# Tuning a nanobody against a DUF5745 domain-containing protein

The nanobody covers a mostly helical patch of its target, a DUF5745 domain-containing protein from Euteleostomi. Leucine, isoleucine and tyrosine side chains form an oily surface there, with acidic residues along one side and a loop along another.

Target sequence: MGTQEGERDWIDVANNLLRQCHTNPRVRKLTDCDADVFIALYENILGEKVPDYIAAAGSQEDDIHNVQSVIDSLSLDYLQISLSHITGENVIRGDKDSIKNLLEIFDGLLEYLKEEMIEESQNDGIAAVRNSTATEEPEQSSSSIGE

Starting nanobody: EVQLLESGGGLVQAGDSLRLSCAASGRTKIILAVGWFRQAPGKEREFVAAIIKIIGITYYADSVKGRFTISRDNAKNTVYLQMNSLKPEDTAIYYCAAIRFLSPRDLEEPGSYDYWGQGTQVTVSS

Folding the sequences together gives this model.
């Protein structure tokens, strides 16, 4: 039997997120959203390494730890709210609601970050470019020279 | 841009129930949480309840615990406040409000909320 009602929509969300992160959109069922998927989403959307990440994950326990580290960092470092209904164990064991909820967080976070970048551009007329660090050279805003 | 519209207010007797709705429209994906606040005449706006949109975790002010229930229907982008065992002191204008991702996080503080509805009147007569 194929996907549950509505699962196709969340498969599409996952692949769209991966595509926007310039990562192979390889999800064919929600349970394909493994630790590597959520690590890639975290690192590409937020631009930081997952805290306490186990790089040579060799077991289900390592995958559970890595996804839990993603969840904990989202909760503590970014959203500052409890995410206790989502666990690394449930995600790795294939609980579709947990996978959907974690994808929903990344989808909302990516959308927020896109909107924030647009608002910053419109607000001051100078691109408040977030790309890292190089944008703080005011005299390079040659606009002062323009003539 | 997010717009919030409350509905369901009205005049009821003490002990009655009432359900408020908060419908969200626009770029609703950036909403992290929805809260209800109320303001009685001559008083400051106070926190009533909040729900985290994506995971359904709920928070309540002590004065409404056990009587009020906040819930969500994400498919309709709507949050509900079921108010049971209403008392005259529940009389107020009820506002829904939303916190976007990465805003300051105190779910009980009005200043943490980025978007506000226009409010709906609830009047509880004795």
């Amino acid at each position: 039997m194929g996907t549950q009602e509505g699962e196709r929509d969340w498969i599409d969300v996952a692949n769209n997120l991966l595509r926007q992160c310039h990562t192979n959109p390889r999800v064919r069922k929600l349970t394909d959203c493994d630790a590597d998927v959520f690590i890639a989403l975290y690192e590409n959307i937020l631009g930081e390494k997952v805290p306490d990440y186990i790089a040579a994950a060799g077991s289900q326990e390592d995958d559970i730890h890595n996804v839990q580290s993603v969840i904990d960092s989202l909760s503590l470092d970014y959203l500052q709210i409890s995410l206790s209904h989502i666990t690394g164990e449930n995600v790795i064991r294939g609980d579709k609601d947990s996978i959907k909820n974690l994808l929903e967080i990344f989808d909302g976070l990516l959308e927020y970050l896109k909107e924030e970048m647009i608002e910053e551009s419109q607000n001051d007329g100078i691109a408040a470019v977030r790309n890292s660090t190089a944008t703080e050279e005011p005299e390079q805003s040659s606009s002062s020279i323009g003539e | 841009e997010v717009q919030l519209l409350e509905s369901g207010g009205g005049l009821v007797q003490a002990g009655d129930s009432l359900r408020l709705s908060c419908a969200a429209s626009g770029r609703t994906k950036i909403i992290l949480a929805v809260g209800w606040f109320r303001q009685a005449p001559g008083k400051e706006r106070e926190f009533v309840a909040a729900i985290i949109k994506i995971i359904g975790i709920t928070y309540y002010a002590d004065s409404v615990k056990g009587r009020f229930t906040i819930s969500r229907d994400n498919a309709k982008n709507t949050v509900y406040l079921q108010m049971n065992s209403l008392k005259p002191e529940d009389t107020a204008i009820y506002y829904c409000a939303a916190i976007r991702f990465l805003s300051p996080r105190d779910l009980e503080e009005p200043g943490s909320y980025d978007y506000w509805g226009q409010g709906t009147q609830v009047t509880v007569s004795s």

Residues are numbered sequentially along each chain, without an antibody numbering scheme. Every structure here is a computed model, and every verdict on binding is calculated rather than measured. Each variant mutates the nanobody and is compared with the baseline, the best design up to that point.

## I30→S + I52→L

Q: How does the starting design respond to I30→S in CDR1 plus I52→L in CDR2?

A: It ranks worse. In the baseline, I30 lies against target E111 and Y112, and I52 against target I81. Serine removes most of one hydrophobic side chain and leucine reshapes the other. The variant cannot be placed reliably on the target, so its contacts are unknown and either mutation could be responsible.

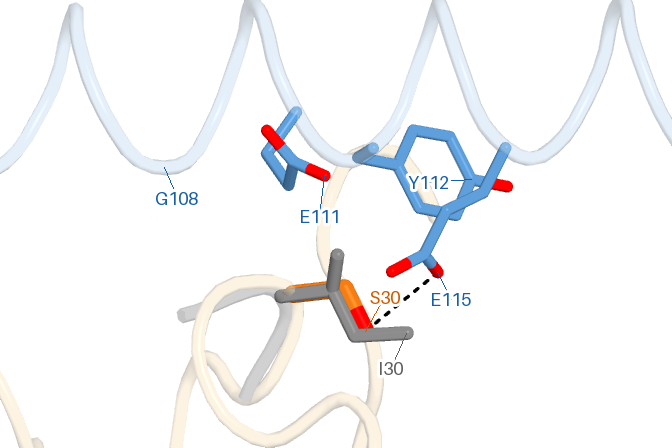
I30→S near target E111 and Y112, with the old side chain gray, the new one orange and target residues blue. Here and below, any dashes link polar atoms that lie close in one sampled model; the text goes by what most predictions agree on, which may be fewer bonds.

## I30→Y + L102→F

Q: What comes of two aromatic rings, I30→Y in CDR1 plus L102→F in CDR3?

A: Predicted binding is far weaker. Binder L102 ordinarily nestles among target Y78, L109 and Y112, and I30 meets that same Y112. Larger, rigid rings may crowd this area, though the modelled complex is too uncertain to show it.

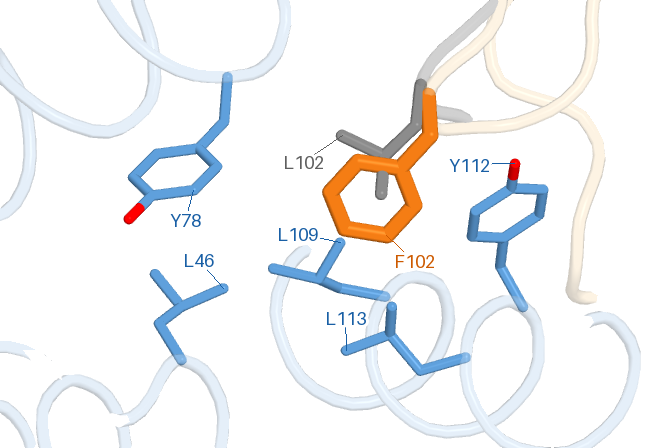
L102→F laid onto the earlier design's pose, among target Y78, L109, Y112 and L113.

## K53→R

Q: What does K53→R do in CDR2?

A: It is predicted to weaken binding. The lysine only grazes target E104, and arginine keeps the positive charge that should suit a glutamate. No dependable pose emerges, and the slight original contact does not explain the loss.

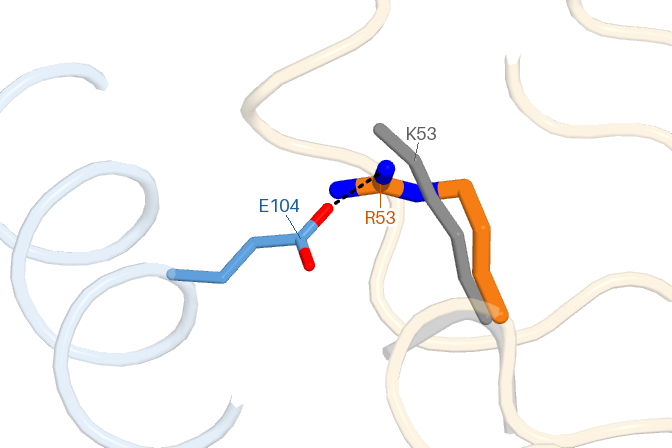
K53→R beside target E104.

## I57→P + P104→A

Q: How does I57→P in CDR2 fare alongside P104→A in CDR3?

A: The pair ranks worse. Binder I57 rests against target H85, while P104 has no lasting contact. Adding one proline and removing another could alter the shape of both loops, but the variant's position is too uncertain to tell.

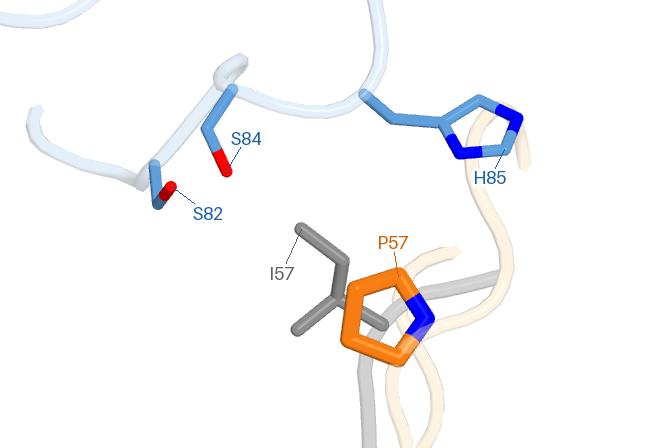
I57→P near target S82, S84 and H85.

## I55→G + I57→P

Q: What happens with I55→G plus I57→P, both in CDR2?

A: This variant is predicted to bind more tightly and becomes the baseline. Binder I55 leaned on target I86 and N101; G55 instead hydrogen-bonds to N101 through its backbone, while P57 keeps the contact with target H85.

The nanobody shifts, bringing K53 against target E104 and giving I54 a backbone hydrogen bond to H85, although R105 loses its bond to the backbone of target L79. Glycine may let the loop settle closer while proline steadies it, but neither is tested alone.

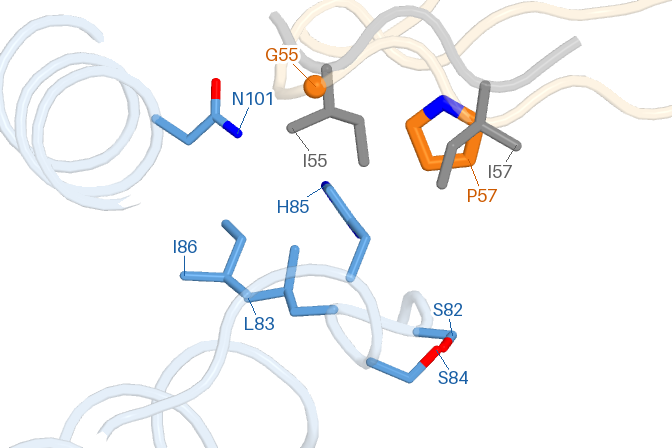
I55→G + I57→P beside target H85, I86 and N101.

## L102→K

Q: With G55 and P57 in place, what is the effect of L102→K in CDR3?

A: It ranks worse. Leucine now touches target Y78, L109, Y112 and L113, whereas lysine retains only Y112 and the pose moves. A charged tip is probably a poorer match for this hydrophobic cluster, at least in this pose.

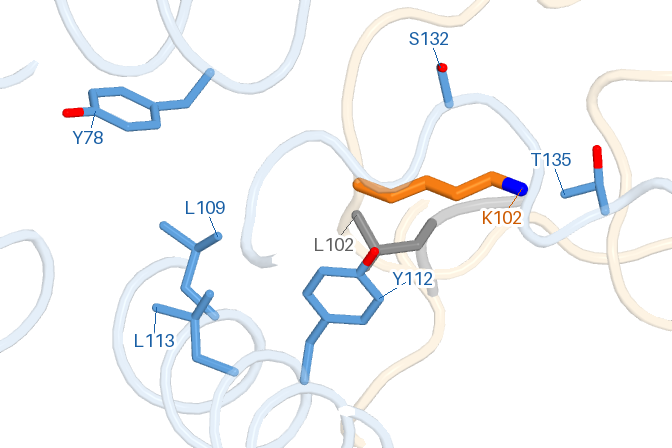
L102→K near target Y78, L109, Y112 and L113.

## I30→R

Q: How does I30→R in CDR1 compare with the baseline?

A: It is predicted to bind far more weakly. Arginine might seem a natural partner for target E111, but the isoleucine also lies against target Y112, and the variant has no trustworthy pose. Together with the serine and tyrosine variants, this suggests a site suited to a compact hydrophobic side chain.

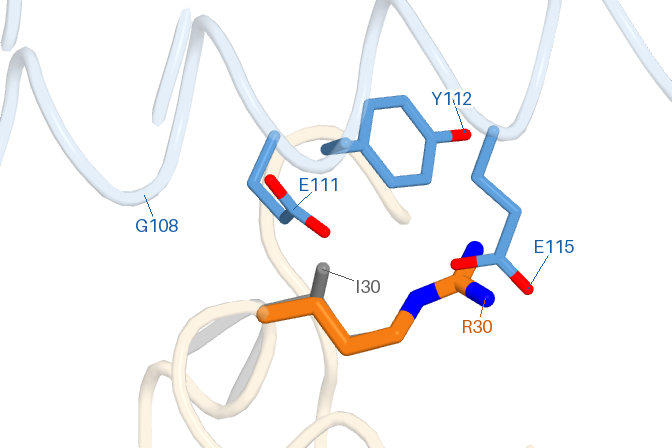
I30→R laid onto the earlier design's pose, near target E111 and Y112.

## P104→A + R105→N

Q: What follows from the neighbouring CDR3 mutations P104→A plus R105→N?

A: They are predicted to strengthen binding, and both are carried forward. Binder P104, which had come to rest on target L79, gives way to an alanine with no steady contact. R105 only brushed target Q80, but after a shift in pose N105 sits against it and forms a hydrogen bond.

A short amide plausibly suits this glutamine, though the credit belongs to the pair. P104→A also appeared in a worse-ranked variant, so its value may depend on its surroundings.

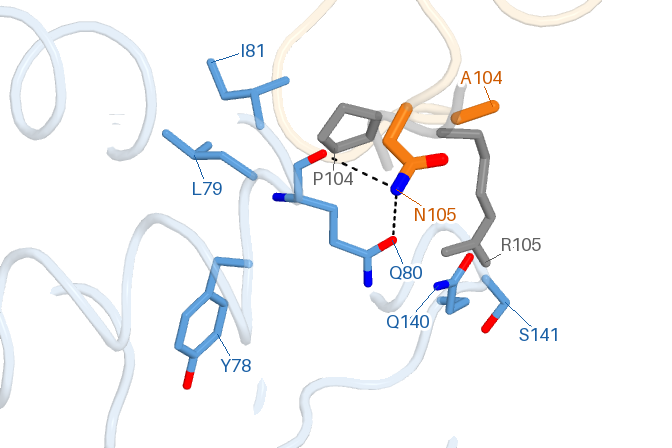
P104→A + R105→N beside target L79, Q80 and I81.

## K29→R + R100→N

Q: Where does K29→R in CDR1 plus R100→N in CDR3 leave the design?

A: It ranks below the baseline. Binder K29 forms a salt bridge with target D107 and touches E111, while R29 bridges to both. N100 lies against target Y112, as R100 did. These contacts do not account for the decline, and an extra salt bridge evidently guarantees no gain.

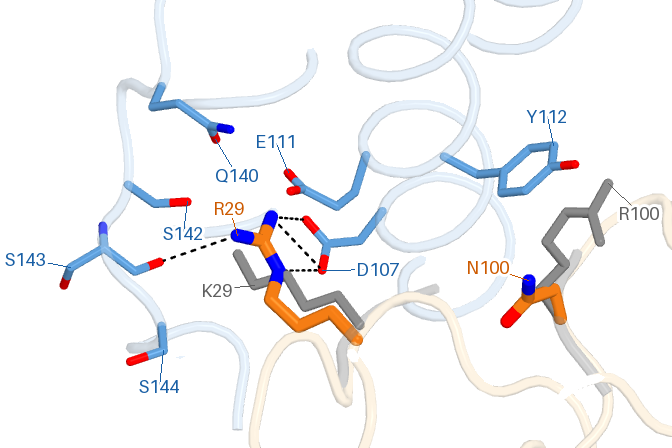
K29→R + R100→N near target D107, E111 and Y112.

## L102→K

Q: How does L102→K behave on a baseline that includes A104 and N105?

A: Predicted binding is about the same, and the leucine stays. Lysine again keeps target Y112 while giving up Y78, L109 and L113. The pose moves, and binder N105 no longer sits snugly against target Q80. The contacts do not explain why this costs so little here, but the importance of L102 appears to vary with the rest of the loop.

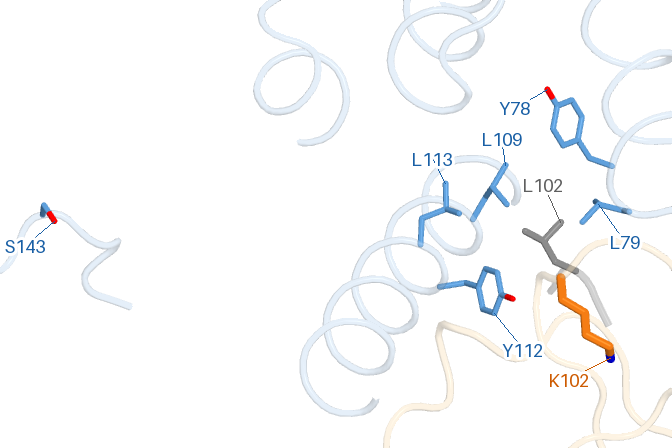
L102→K near target Y78, L79, L109, Y112 and L113.

## G55→E + L102→K

Q: What if G55→E in CDR2 accompanies L102→K in CDR3?

A: The variant ranks far worse. E55 loses the backbone hydrogen bond to target N101 and puts a negative charge near target D97, while K102 again holds only Y112. In the shifted pose, binder I52 and P57 reach target S82, but I30, I54 and N105 lose close contact with target Y112, I105 and Q80, respectively.

Because L102→K alone changes little on this baseline, the glutamate is the likely culprit, perhaps through both repulsion and bulk.

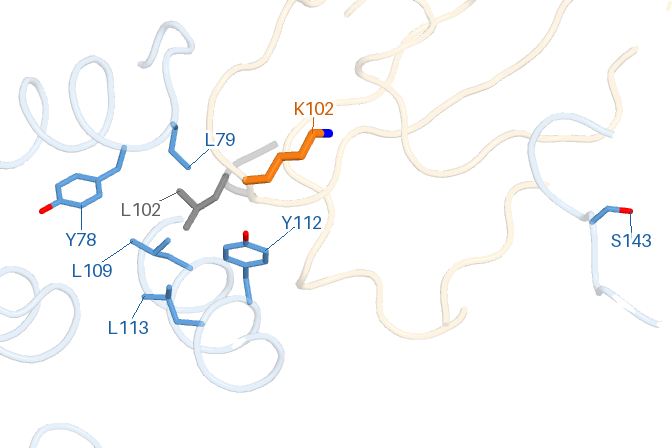
L102→K, one of this variant's mutations, near target Y78, L109, Y112 and L113.

## R100→H

Q: What difference does R100→H make in CDR3?

A: It ranks better, and H100 joins the baseline. Both side chains lie against target Y112, so the contacts alone do not explain the gain. Histidine's compact aromatic ring may fit the tyrosine better than a long, flexible arginine does.

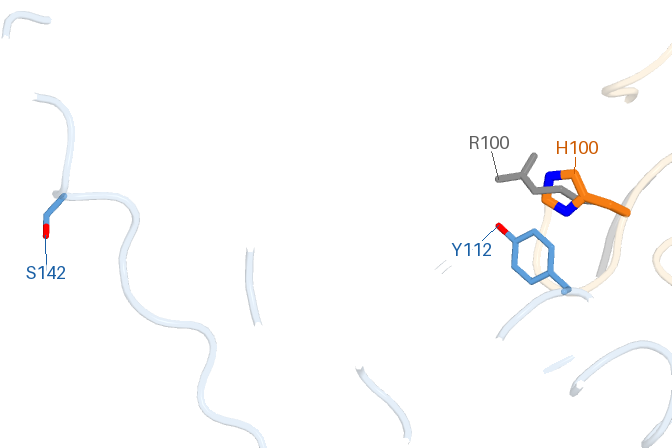
R100→H beside target Y112.

## H100→R + L102→N

Q: How does the CDR3 pair H100→R plus L102→N perform?

A: It is predicted to weaken binding. R100 still meets target Y112, but the small, polar N102 loses target Y78, L109 and L113, keeping only Y112. Binder F101 gains contact with Y112, and R27 trades a hydrogen bond to the backbone of target E111 for a salt bridge with E115. Restoring arginine undoes a known gain, so the asparagine's share of the loss is unclear.

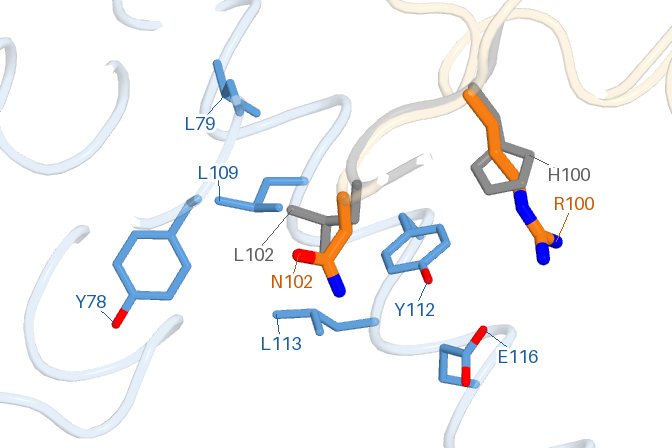
H100→R + L102→N near target Y78, L109, Y112 and L113.

## I52→P + I54→W

Q: What is the result of I52→P plus I54→W in CDR2?

A: The design ranks far worse. Binder I52 covers target I81, while I54 fits against target N101, E104 and I105 and hydrogen-bonds through its backbone to H85. Proline could distort the loop and tryptophan could overfill the site, but no reliable pose is available to distinguish the two.

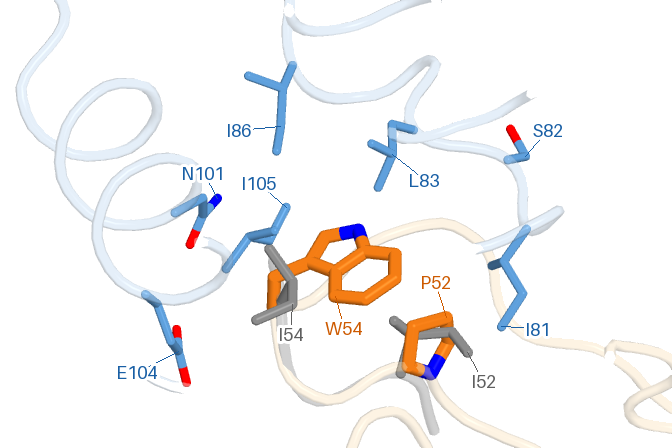
I52→P + I54→W near target I81, N101, E104 and I105.

## L32→F

Q: What does L32→F change in CDR1?

A: The nanobody is predicted to bind more weakly. Phenylalanine touches target L79 and I81 just as leucine does, and binder L107 even gains a contact with I81. Nothing in these contacts explains the drop, though the flat ring may fit less comfortably than a branched chain.

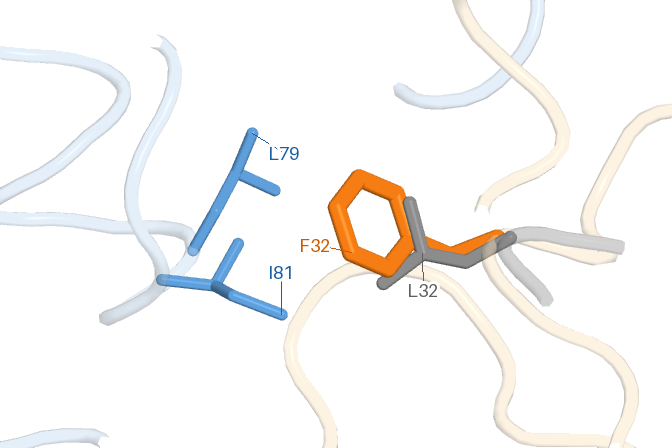
L32→F against target L79 and I81.

## G55→S + H100→L

Q: How do G55→S in CDR2 and H100→L in CDR3 work together?

A: They are predicted to weaken binding greatly. S55 loses the backbone hydrogen bond to target N101 and only skims target S82, L83 and H85, while binder I54 loses its bond to H85. L100 stays against target Y112.

Binder K53 gains a salt bridge with target E104 and F101 reaches Y112, without making up the difference. The lost bonds suggest that even a small side chain at position 55 disturbs the loop, though removing the histidine may also contribute.

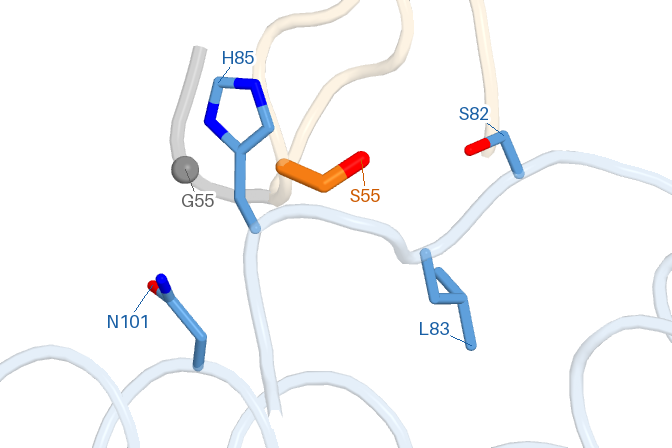
G55→S near target S82, L83, H85 and N101.

## I54→H + P57→L

Q: What comes of I54→H plus P57→L in CDR2?

A: This pair ranks far worse. Histidine puts a polar ring where isoleucine meets target N101, E104 and I105, and leucine removes the backbone restraint of the proline beside target H85. Either could unsettle the loop, but the predicted placement is too doubtful to say.

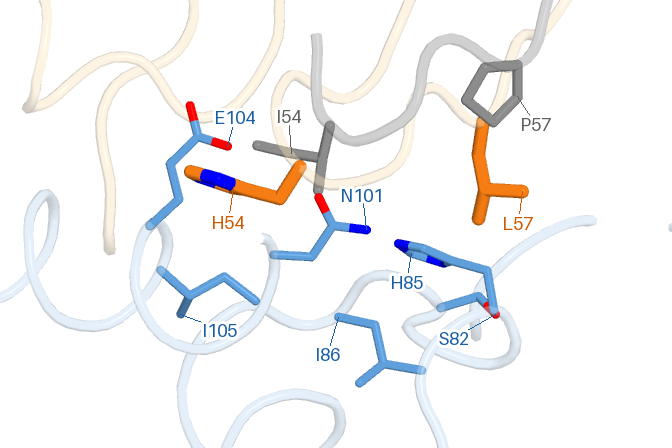
I54→H + P57→L near target H85, N101, E104 and I105.

## The resulting design

The best design carries I55→G + I57→P + R100→H + P104→A + R105→N. It ranks far better than the starting nanobody, and its interface is predicted with confidence.

Final sequence: EVQLLESGGGLVQAGDSLRLSCAASGRTKIILAVGWFRQAPGKEREFVAAIIKIGGPTYYADSVKGRFTISRDNAKNTVYLQMNSLKPEDTAIYYCAAIHFLSANDLEEPGSYDYWGQGTQVTVSS

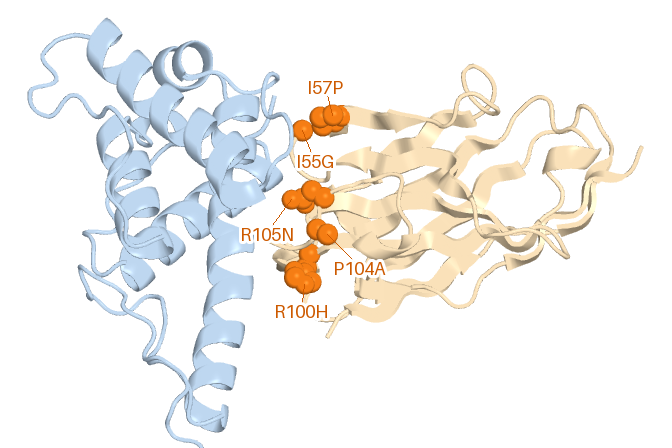
The whole final complex, with the target pale blue, the binder pale orange and the side chains that differ from the start as orange spheres.

## What this target wants from a binder

The predictions favor moderately sized hydrophobic side chains across the oily patch: binder I30 against target Y112, L32 and I52 against I81, and I54 against I105. Binder F101, never mutated here, covers target L79, I105, G108 and L109. L102 fills the space among target Y78, L109, Y112 and L113, although one baseline tolerates lysine there. Histidine is preferred to arginine at binder position 100, beside target Y112.

In CDR2, the models favor G55 with P57, an arrangement with backbone hydrogen bonds to target N101 and H85. In CDR3 they favor A104 with the small, polar N105, which in the final model bonds to the backbone of target L79 and rests against Q80 and I81. Binder R27 and K29 supply positive charges for target E111 and D107.

The predictions argue against arginine at binder positions 30 and 53, phenylalanine at 32, and replacing G55, especially with an acid near target D97. Rings at positions 30, 54 and 102 also fare badly, though only in paired mutations.